# Fitting a helical minibinder to thioredoxin

The site on this bacterial thioredoxin mixes aromatic rings and small nonpolar side chains with charged groups and exposed backbone. The chemical problem is to cover the greasy parts without stripping water from polar atoms that then find no partner.

Target sequence: MSQTRTTGALHVTTADFDRTVLSAGTPALVDFHADWCGPCRRQGPLVDELASELWGTAVVAKLDVDENPEIAARYGVFSIPTLLVFKDGVEVERFVGLTPKSRLAAALSSRAAA

Starting binder, 88 residues: NLPEEIIERMEERIEEIRELARNYRGNRRDFRRIWKEFQNETRFFFRLLFALIDDDDDDDRKAIKKARKEYREVTEAFEEKLDALKDD

Predicted structure:
Amino acid sequence: MSQTRTTGALHVTTADFDRTVLSAGTPALVDFHADWCGPCRRQGPLVDELASELWGTAVVAKLDVDENPEIAARYGVFSIPTLLVFKDGVEVERFVGLTPKSRLAAALSSRAAA
Amino acid sequence: NLPEEIIERMEERIEEIRELARNYRGNRRDFRRIWKEFQNETRFFFRLLFALIDDDDDDDRKAIKKARKEYREVTEAFEEKLDALKDD
């Protein structure tokens, strides 16, 4: 039995951010994180669950701020975790700090109906 | 302005860490973990500042230099505390 889909959030970098997130054609969520961030270790699994649940209807991604400071700077992210929601290439919502999955799901669902 | 906000956050974190080091009564292993998290957070702040401050603004350079000095001072205090703590 072969697995037809990988679970979990995408991992985006500076090189593919615009293509993957800004040009997604669906709503997109990006979890800004780092390995040293305690609350990020709790946020990450929730984001992975969300990615699996919304596969095909929203882009759910993570970005490591240590590896991609340029994107963090572009969006003014200096506290982590921070989760940004994009629609049509524009930031439309921002969550600073550990955020419940239900809140993130609602933000993405409210923007999928267009 | 965003660089000022980042510097203010760094100064808040440095003071929080200074107070934590002064009052800490746990074991060395947990203290070292807190220190590693702070070091990495500080590295992130500097990378972010350098990505945003790419010009010859003297005020920004002075603020960064001051923040580096404060970071060095708290690092020394933290390392002295770490050496004084007992292993788990």
């Amino acid at each position: 039995m072969s697995q037809t889909r990988t679970t979990g959030a995408l991992h985006v970098t500076t090189a593919d951010f615009d293509r993957t997130v800004l040009s997604a054609g669906t709503p997109a969520l990006v979890d800004f994180h780092a390995d040293w961030c305690g609350p990020c270790r709790r946020q990450g699994p929730l984001v992975d669950e969300l990615a699996s649940e919304l596969w095909g209807t929203a882009v759910v991604a993570k970005l490591d701020v240590d590896e991609n400071p340029e994107i963090a700077a572009r969006y003014g992210v200096f506290s982590i975790p921070t989760l940004l929601v994009f629609k049509d290439g524009v930031e439309v919502e921002r969550f600073v700090g550990l955020t419940p999955k239900s809140r993130l799901a609602a933000a993405l669902s409210s923007r999928a109906a267009a | 302005n965003l660089p000022e906000e980042i510097i203010e956050r760094m100064e808040e974190r440095i003071e929080e860490i200074r107070e934590l080091a002064r009052n800490y009564r746990g074991n060395r292993r947990d203290f070292r973990r807190i220190w590693k998290e702070f070091q990495n957070e500080t590295r992130f702040f500097f990378r972010l500042l350098f990505a945003l401050i790419d010009d010859d603004d003297d005020d920004d350079r002075k603020a960064i230099k001051k923040a580096r000095k404060e970071y060095r001072e708290v690092t020394e205090a933290f390392e002295e505390k770490l050496d004084a703590l007992k292993d788990d």

Every complex described here is modelled, and every binding outcome is a prediction rather than a measurement. Each design mutates the incumbent, the best binder so far, and its mutations carry forward only if it takes over that role.

## The middle of the binder's second helix

What is the binding consequence of E41Q with F44W?

Prediction: Enhanced binding, making this design the incumbent. The starting binder has no reliable placement. Now its Trp44 lies against target Trp36, Val65, Pro69, Ala72 and Phe78 and hydrogen-bonds to the Val77 backbone. Binder Gln41 meets target Trp36 and Ile80, bonding to the latter's backbone. Both the broad indole and the amide could help anchor the helix.

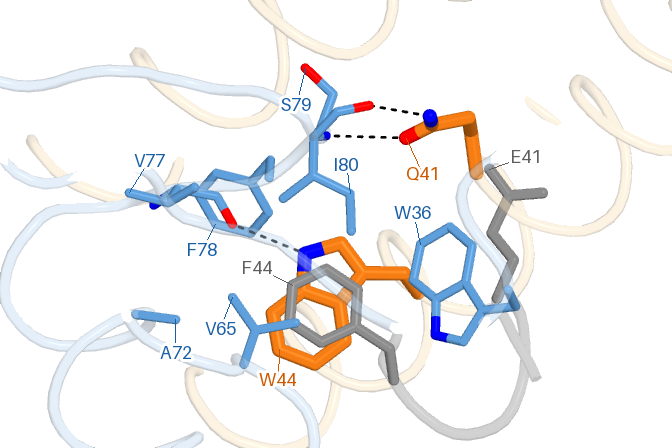
F44W and E41Q near target Trp36, Phe78 and Ile80, with old side chains gray, new ones orange and target residues blue. The close-ups each come from a single predicted structure, whose polar contacts are dashed; only those that persist from model to model count as bonds in the text.

Suppose L48F and A67P are present. Does the binder become poorer?

Prediction: Yes, far poorer. In the incumbent, Leu48 rests on target Ala73 and Phe78, and the third helix's Ala67 also meets that ring. The variant has no dependable pose. Phenylalanine may crowd the interface, while proline may disturb its helix.

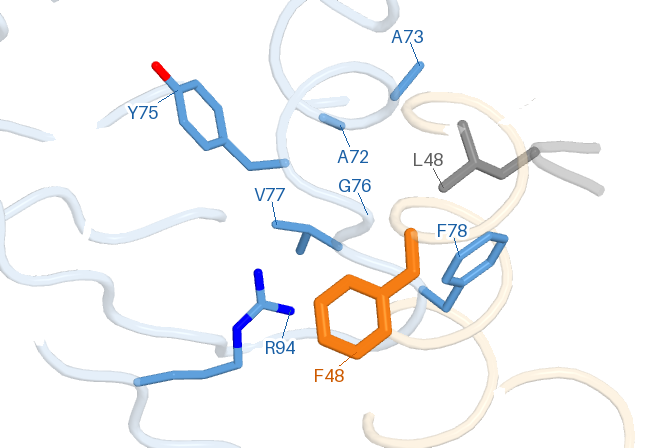
L48F, overlaid on the earlier pose, near target Ala73 and Phe78.

Does a design with N40L, R47E and L49Y hold the target more tightly?

Prediction: Seemingly not; its grip loosens. Before mutation, binder Asn40 hydrogen-bonds to the backbone of target Trp36, binder Arg47 forms a salt bridge with target Asp66, and binder Leu49 grazes target Phe78. Afterward, placement is uncertain. Putting an acid opposite an acid is one plausible cause.

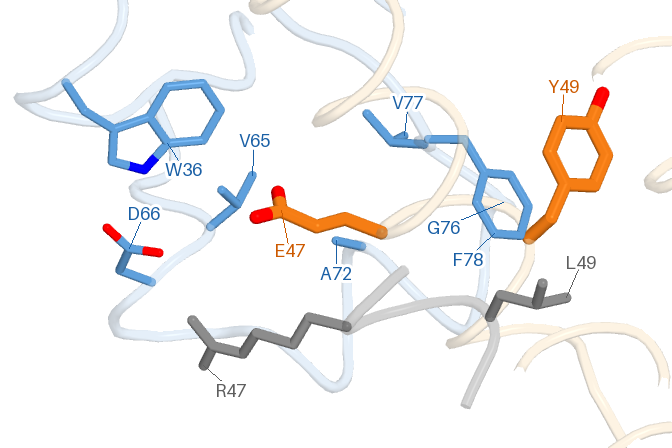
L49Y and R47E, overlaid on the earlier pose, with target Asp66 and Phe78.

How do W44F, F45Q and K86E together affect binding?

Prediction: Reduced binding. The binder gives up the Trp44 indole, with its hydrogen bond, and the Phe45 ring that lies against target Phe78, and no clear pose remains. Binder Lys86, in a loop, has no lasting target contact, so the aromatic losses are the likelier explanation.

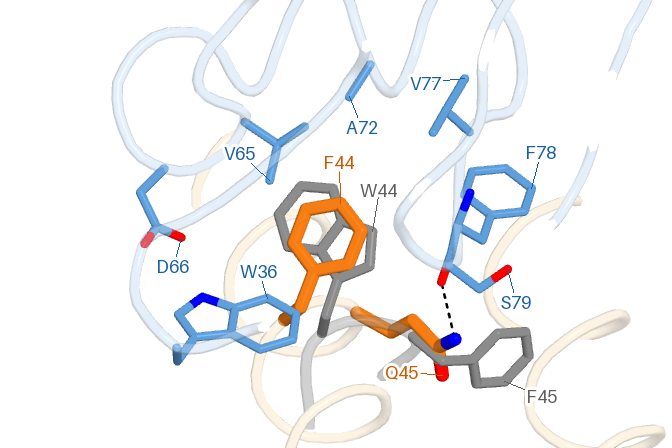
W44F and F45Q beside target Trp36, Val77 and Phe78.

## Around the target's Phe78 and Trp36

Suppose the binder carries R9H and F45H. Is it a poorer partner?

Prediction: No, a better one, and the new incumbent. Binder His9 reaches target Phe78, whereas Arg9 has no stable contact. Binder His45 exchanges phenylalanine's packing for a hydrogen bond to that same residue's backbone.

The pose shifts, bringing the first helix's Leu2 onto target Gly76 and Phe78 and its Glu5 onto Phe78. Binder Gln41 and Trp44 lose their backbone hydrogen bonds, and Trp44 leaves target Ala72. Recruiting another helix may outweigh those losses.

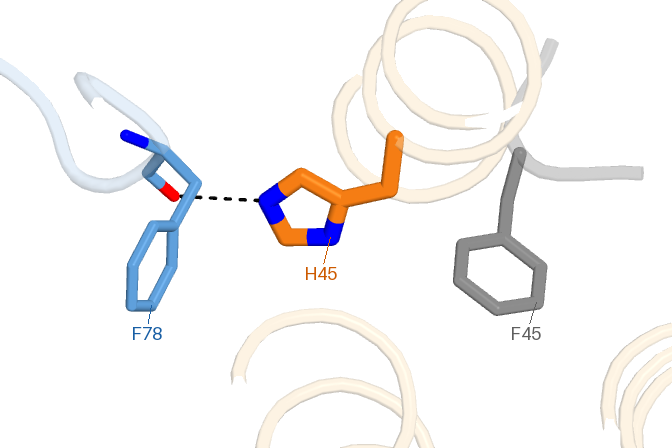
F45H beside target Phe78, with the old binder superimposed on the new pose.

Do L2S, N40I and W44H tighten the binder's hold?

Prediction: Seemingly not; it loosens greatly. The incumbent's Leu2 covers target Gly76 and Phe78, its Asn40 meets Trp36, and its Trp44 spans target Trp36, Val65 and Val77 through Ile80. The variant cannot be placed reliably, probably because two hydrophobic side chains become smaller and more polar.

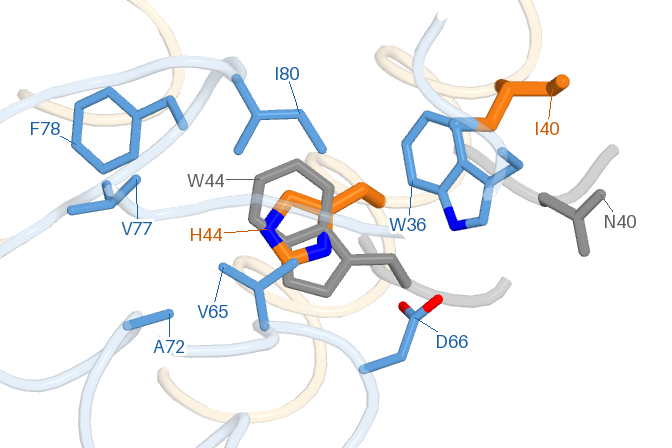
W44H and N40I near target Trp36, Val65 and Ile80.

What do N40H and L52R mean for binding?

Prediction: Weaker binding. Binder position 40 still touches target Trp36, and Arg52 keeps leucine's contact with target Ala73 while adding a hydrogen bond to its backbone. However, binder Arg47 loses its bond to the target's Asp66 backbone, and binder Leu48 leaves target Pro69. The new bond apparently fails to repay these losses.

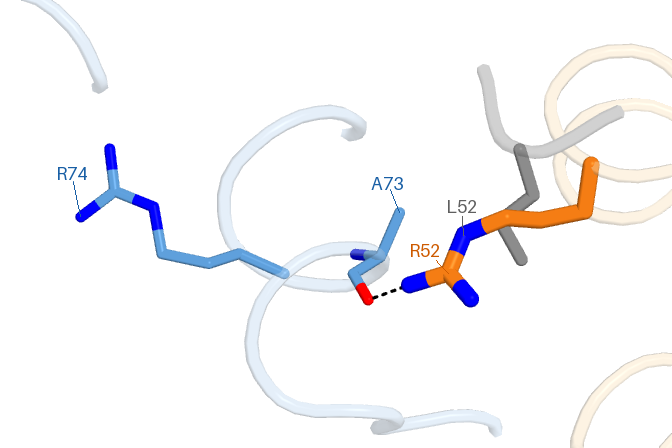
L52R beside target Ala73 and Arg74.

Suppose Q41F, H45G and L48I are introduced. Does binding suffer?

Prediction: Yes, severely. In the incumbent, Gln41 meets target Trp36, His45 bonds to the target's Phe78 backbone, and Leu48 nestles among target Pro69, Ala72, Ala73 and Phe78. No trustworthy pose survives. Glycine removes the bonding side chain and may weaken the helix, while the other replacements may fit poorly.

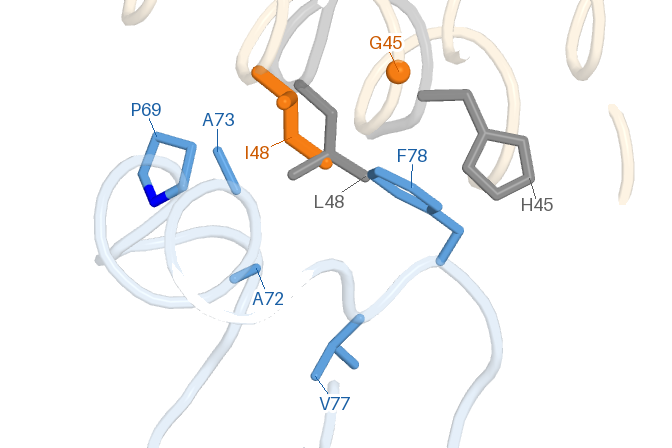
L48I and H45G near target Pro69, Ala73 and Phe78.

Does the design with E5R and H45L grip more firmly?

Prediction: Seemingly not; its grip weakens. Binder position 5 touches target Phe78 with either charge. Binder Leu45 contacts Phe78 too, but cannot supply histidine's hydrogen bond. That loss may matter more than the contact binder Leu2 gains with target Ala73.

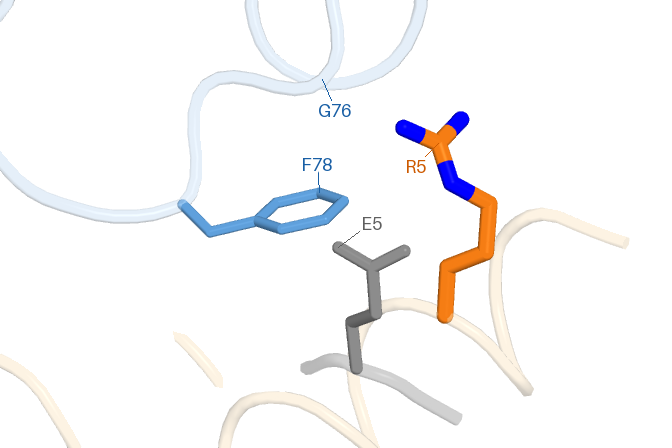
E5R beside target Gly76 and Phe78.

What is the effect of combining L2Q and L48F?

Prediction: Greatly reduced binding. Both binder leucines border target Phe78, Leu2 from the Gly76 side and Leu48 from the Ala73 side. Without them, the pose becomes uncertain. Glutamine offers less nonpolar surface, and a rigid phenyl ring may be too bulky for position 48.

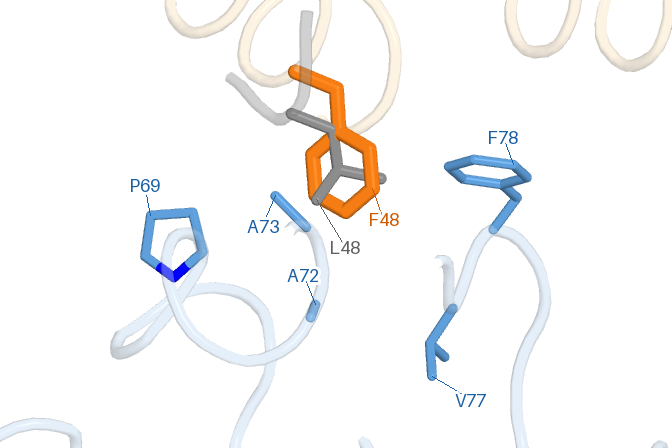
L48F among target Pro69, Ala72, Ala73 and Phe78.

Suppose I6A, E37M and N40Y occur together. Is the binder worse off?

Prediction: Yes, much worse. Like the residues they replace, binder Ala6 touches target Phe78, Tyr40 touches target Trp36, and Met37 skims target Trp36 and Gly38. A faint contact with target Cys37 disappears, and binder Leu2 leaves target Gly76. These modest changes do not explain so large a decline.

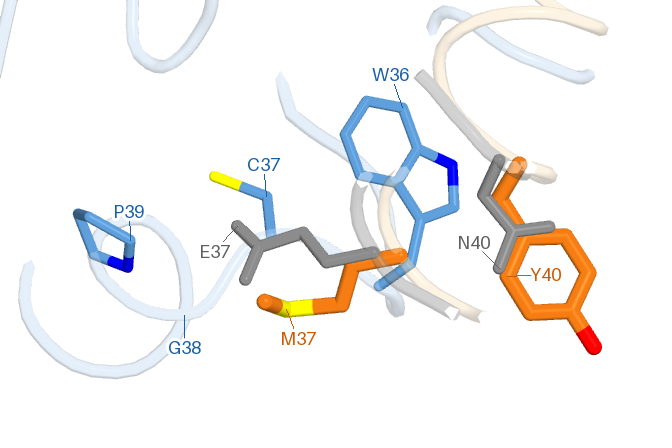
E37M and N40Y near target Trp36, Cys37 and Gly38.

Is the target held more tightly with N40L and W44S?

Prediction: Seemingly not; the hold is far looser. Binder Asn40 and Trp44 both contact target Trp36, with the indole extending to Val65, Phe78 and Ile80. The variant finds no convincing placement. Serine is presumably too small to fill the vacated space.

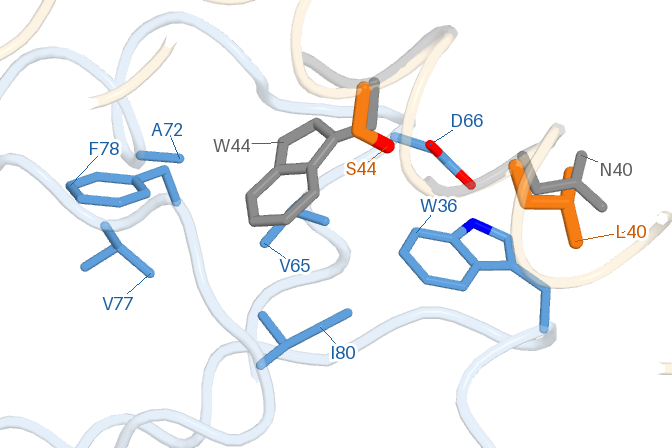
W44S and N40L, overlaid on the earlier pose, with target Trp36, Val65 and Phe78.

## Along the target helix from Pro69 to Ala73

How does binding respond to A51E with L52Y?

Prediction: It is reduced. Binder Ala51 only brushes target Ala73; Glu51 reaches both Ala73 and Glu70, bringing negative charges together. Binder Tyr52 retains contact with target Ala73 and bonds to its backbone, but binder Leu48 loses target Pro69. Repulsion and disturbed packing could each contribute.

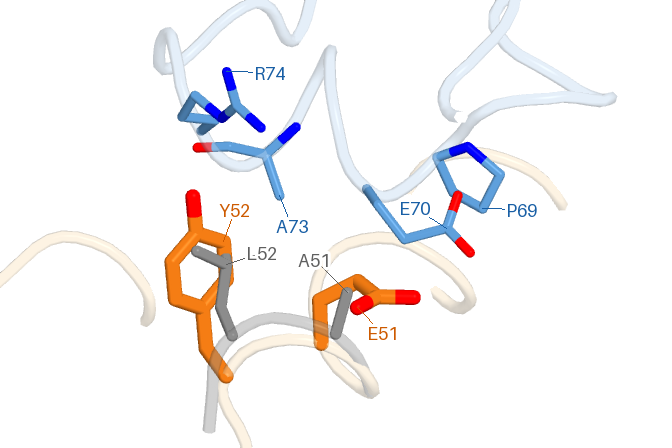
A51E and L52Y beside target Glu70 and Ala73.

Suppose L48V and L52F are present. Is this a poorer binder?

Prediction: Yes, a poorer one. Binder Val48 keeps target Pro69 and Ala73 but lacks leucine's contacts with Ala72 and Phe78, suggesting it is too short. Binder Phe52 simply preserves the contact with target Ala73. Elsewhere, binder His9 gains a bond to the target's Phe78 backbone, while binder Leu2 loses target Gly76.

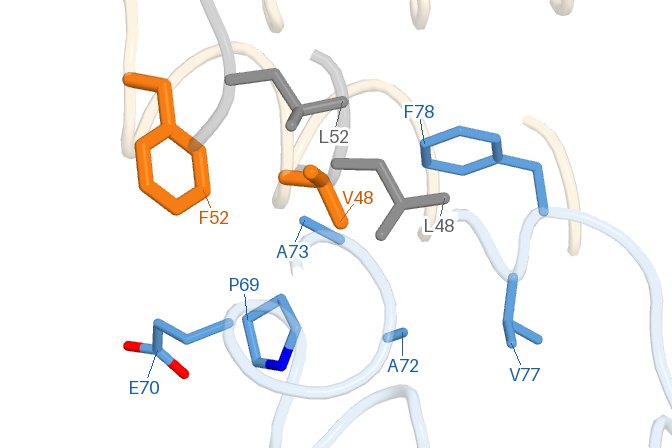
L48V and L52F near target Pro69, Ala73 and Phe78.

Do E37Q and L48S give a firmer grip?

Prediction: Seemingly not; the grip slackens. Binder Gln37 meets target Trp36 more fully than glutamate does, and binder Arg47 gains target Pro69. Yet Ser48 only grazes the target helix and misses Phe78. Losing leucine's nonpolar bulk probably outweighs the gains.

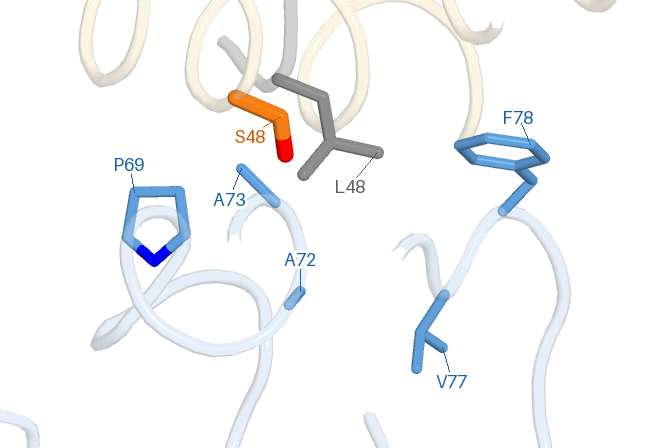
L48S among target Pro69, Ala72, Ala73 and Phe78.

What is the binding consequence of E37T with L48F?

Prediction: Sharply reduced binding. The incumbent's Glu37 makes only glancing contacts around target Trp36, whereas its Leu48 fits between the target helix and Phe78. Placement is again unreliable. Phe48 fares badly with each companion mutation, which points to crowding, although it is never tested alone.

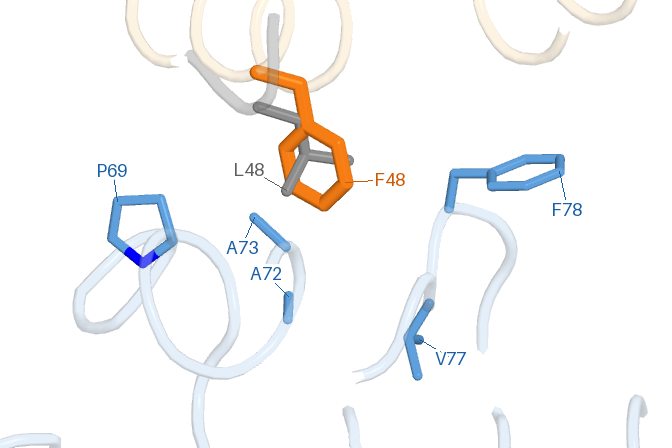
L48F near target Pro69, Ala73 and Phe78.

Suppose N40K, Q41E and A51L are combined. Does the binder become poorer?

Prediction: No, a far better one, which becomes the incumbent. Binder Leu51 turns alanine's marginal touch into packing against target Pro69, Glu70 and Ala73. Binder positions 40 and 41 stay against target Trp36. The binder also gains contacts from Glu37, His45 and Arg47 to target Trp36, Phe78 and Pro69, respectively.

Leucine plausibly covers the target helix without the repulsion that Glu51 brings, though the other two mutations may share the credit.

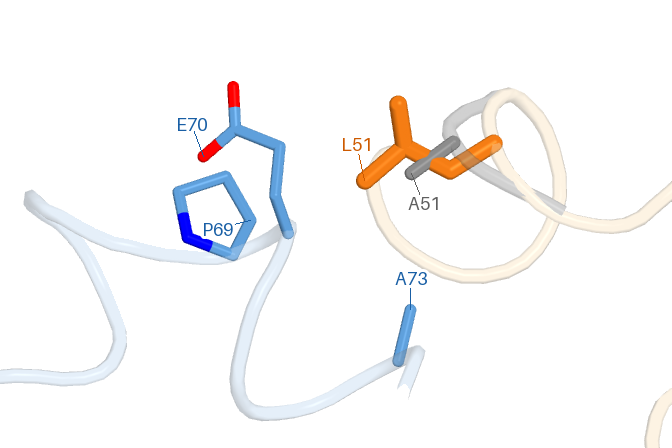
A51L beside target Pro69, Glu70 and Ala73.

Does the design with E37A and L48D hold on more tightly?

Prediction: Seemingly not; its grip loosens drastically. Alanine trims the binder's Glu37, which lies against target Trp36, and aspartate puts a charge in the nonpolar seat of binder Leu48. No reliable pose emerges, perhaps because burying a carboxylate there is costly.

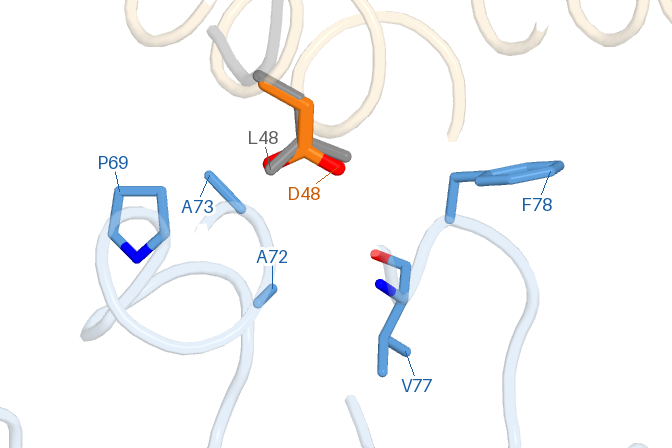
L48D, overlaid on the earlier pose, among target Pro69, Ala72, Ala73 and Phe78.

## The whole interface

The best design carries R9H, N40K, F44W, F45H and A51L, with position 41 back at its original glutamate. It is predicted to bind far better than the start, with a confidently modelled interface.

Final sequence: NLPEEIIEHMEERIEEIRELARNYRGNRRDFRRIWKEFQKETRWHFRLLFLLIDDDDDDDRKAIKKARKEYREVTEAFEEKLDALKDD

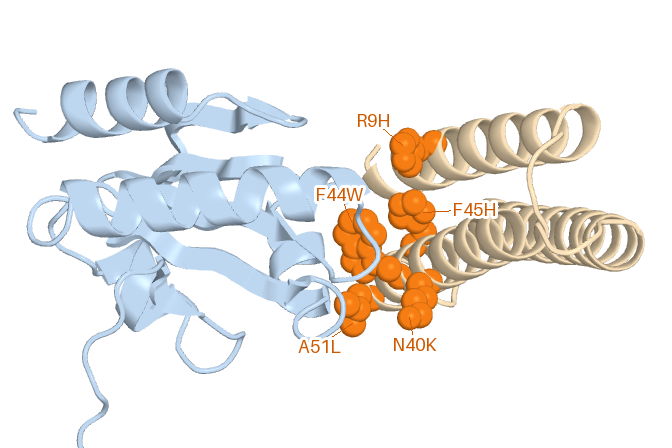
The final complex, with the target pale blue, the binder pale orange and side chains that differ from the start as orange spheres.

The predictions favor a hydrophobic core on the binder's second helix: tryptophan at 44 to span target Trp36, Val65 and the Val77 to Ile80 loop, and leucine at 48 between target Phe78 and the neighboring helix. Leucines at 51 and 52 extend that cover over target Ala73.

Around this core, they favor histidine at 45 to bond with the target's Phe78 backbone, while binder Leu2, Glu5, Ile6 and His9 surround the same residue. Arginine suits binder position 47, near target Asp66, and the binder's long polar Glu37, Lys40 and Glu41 flank target Trp36.

Because the mutations come in groups, these individual preferences are inferences. They argue against shrinking binder Trp44, replacing Leu48, enlarging Leu52, making Leu2 polar, or placing acids opposite target Asp66 and Glu70. An extra hydrogen bond at the rim is not expected to help if it disturbs the central packing.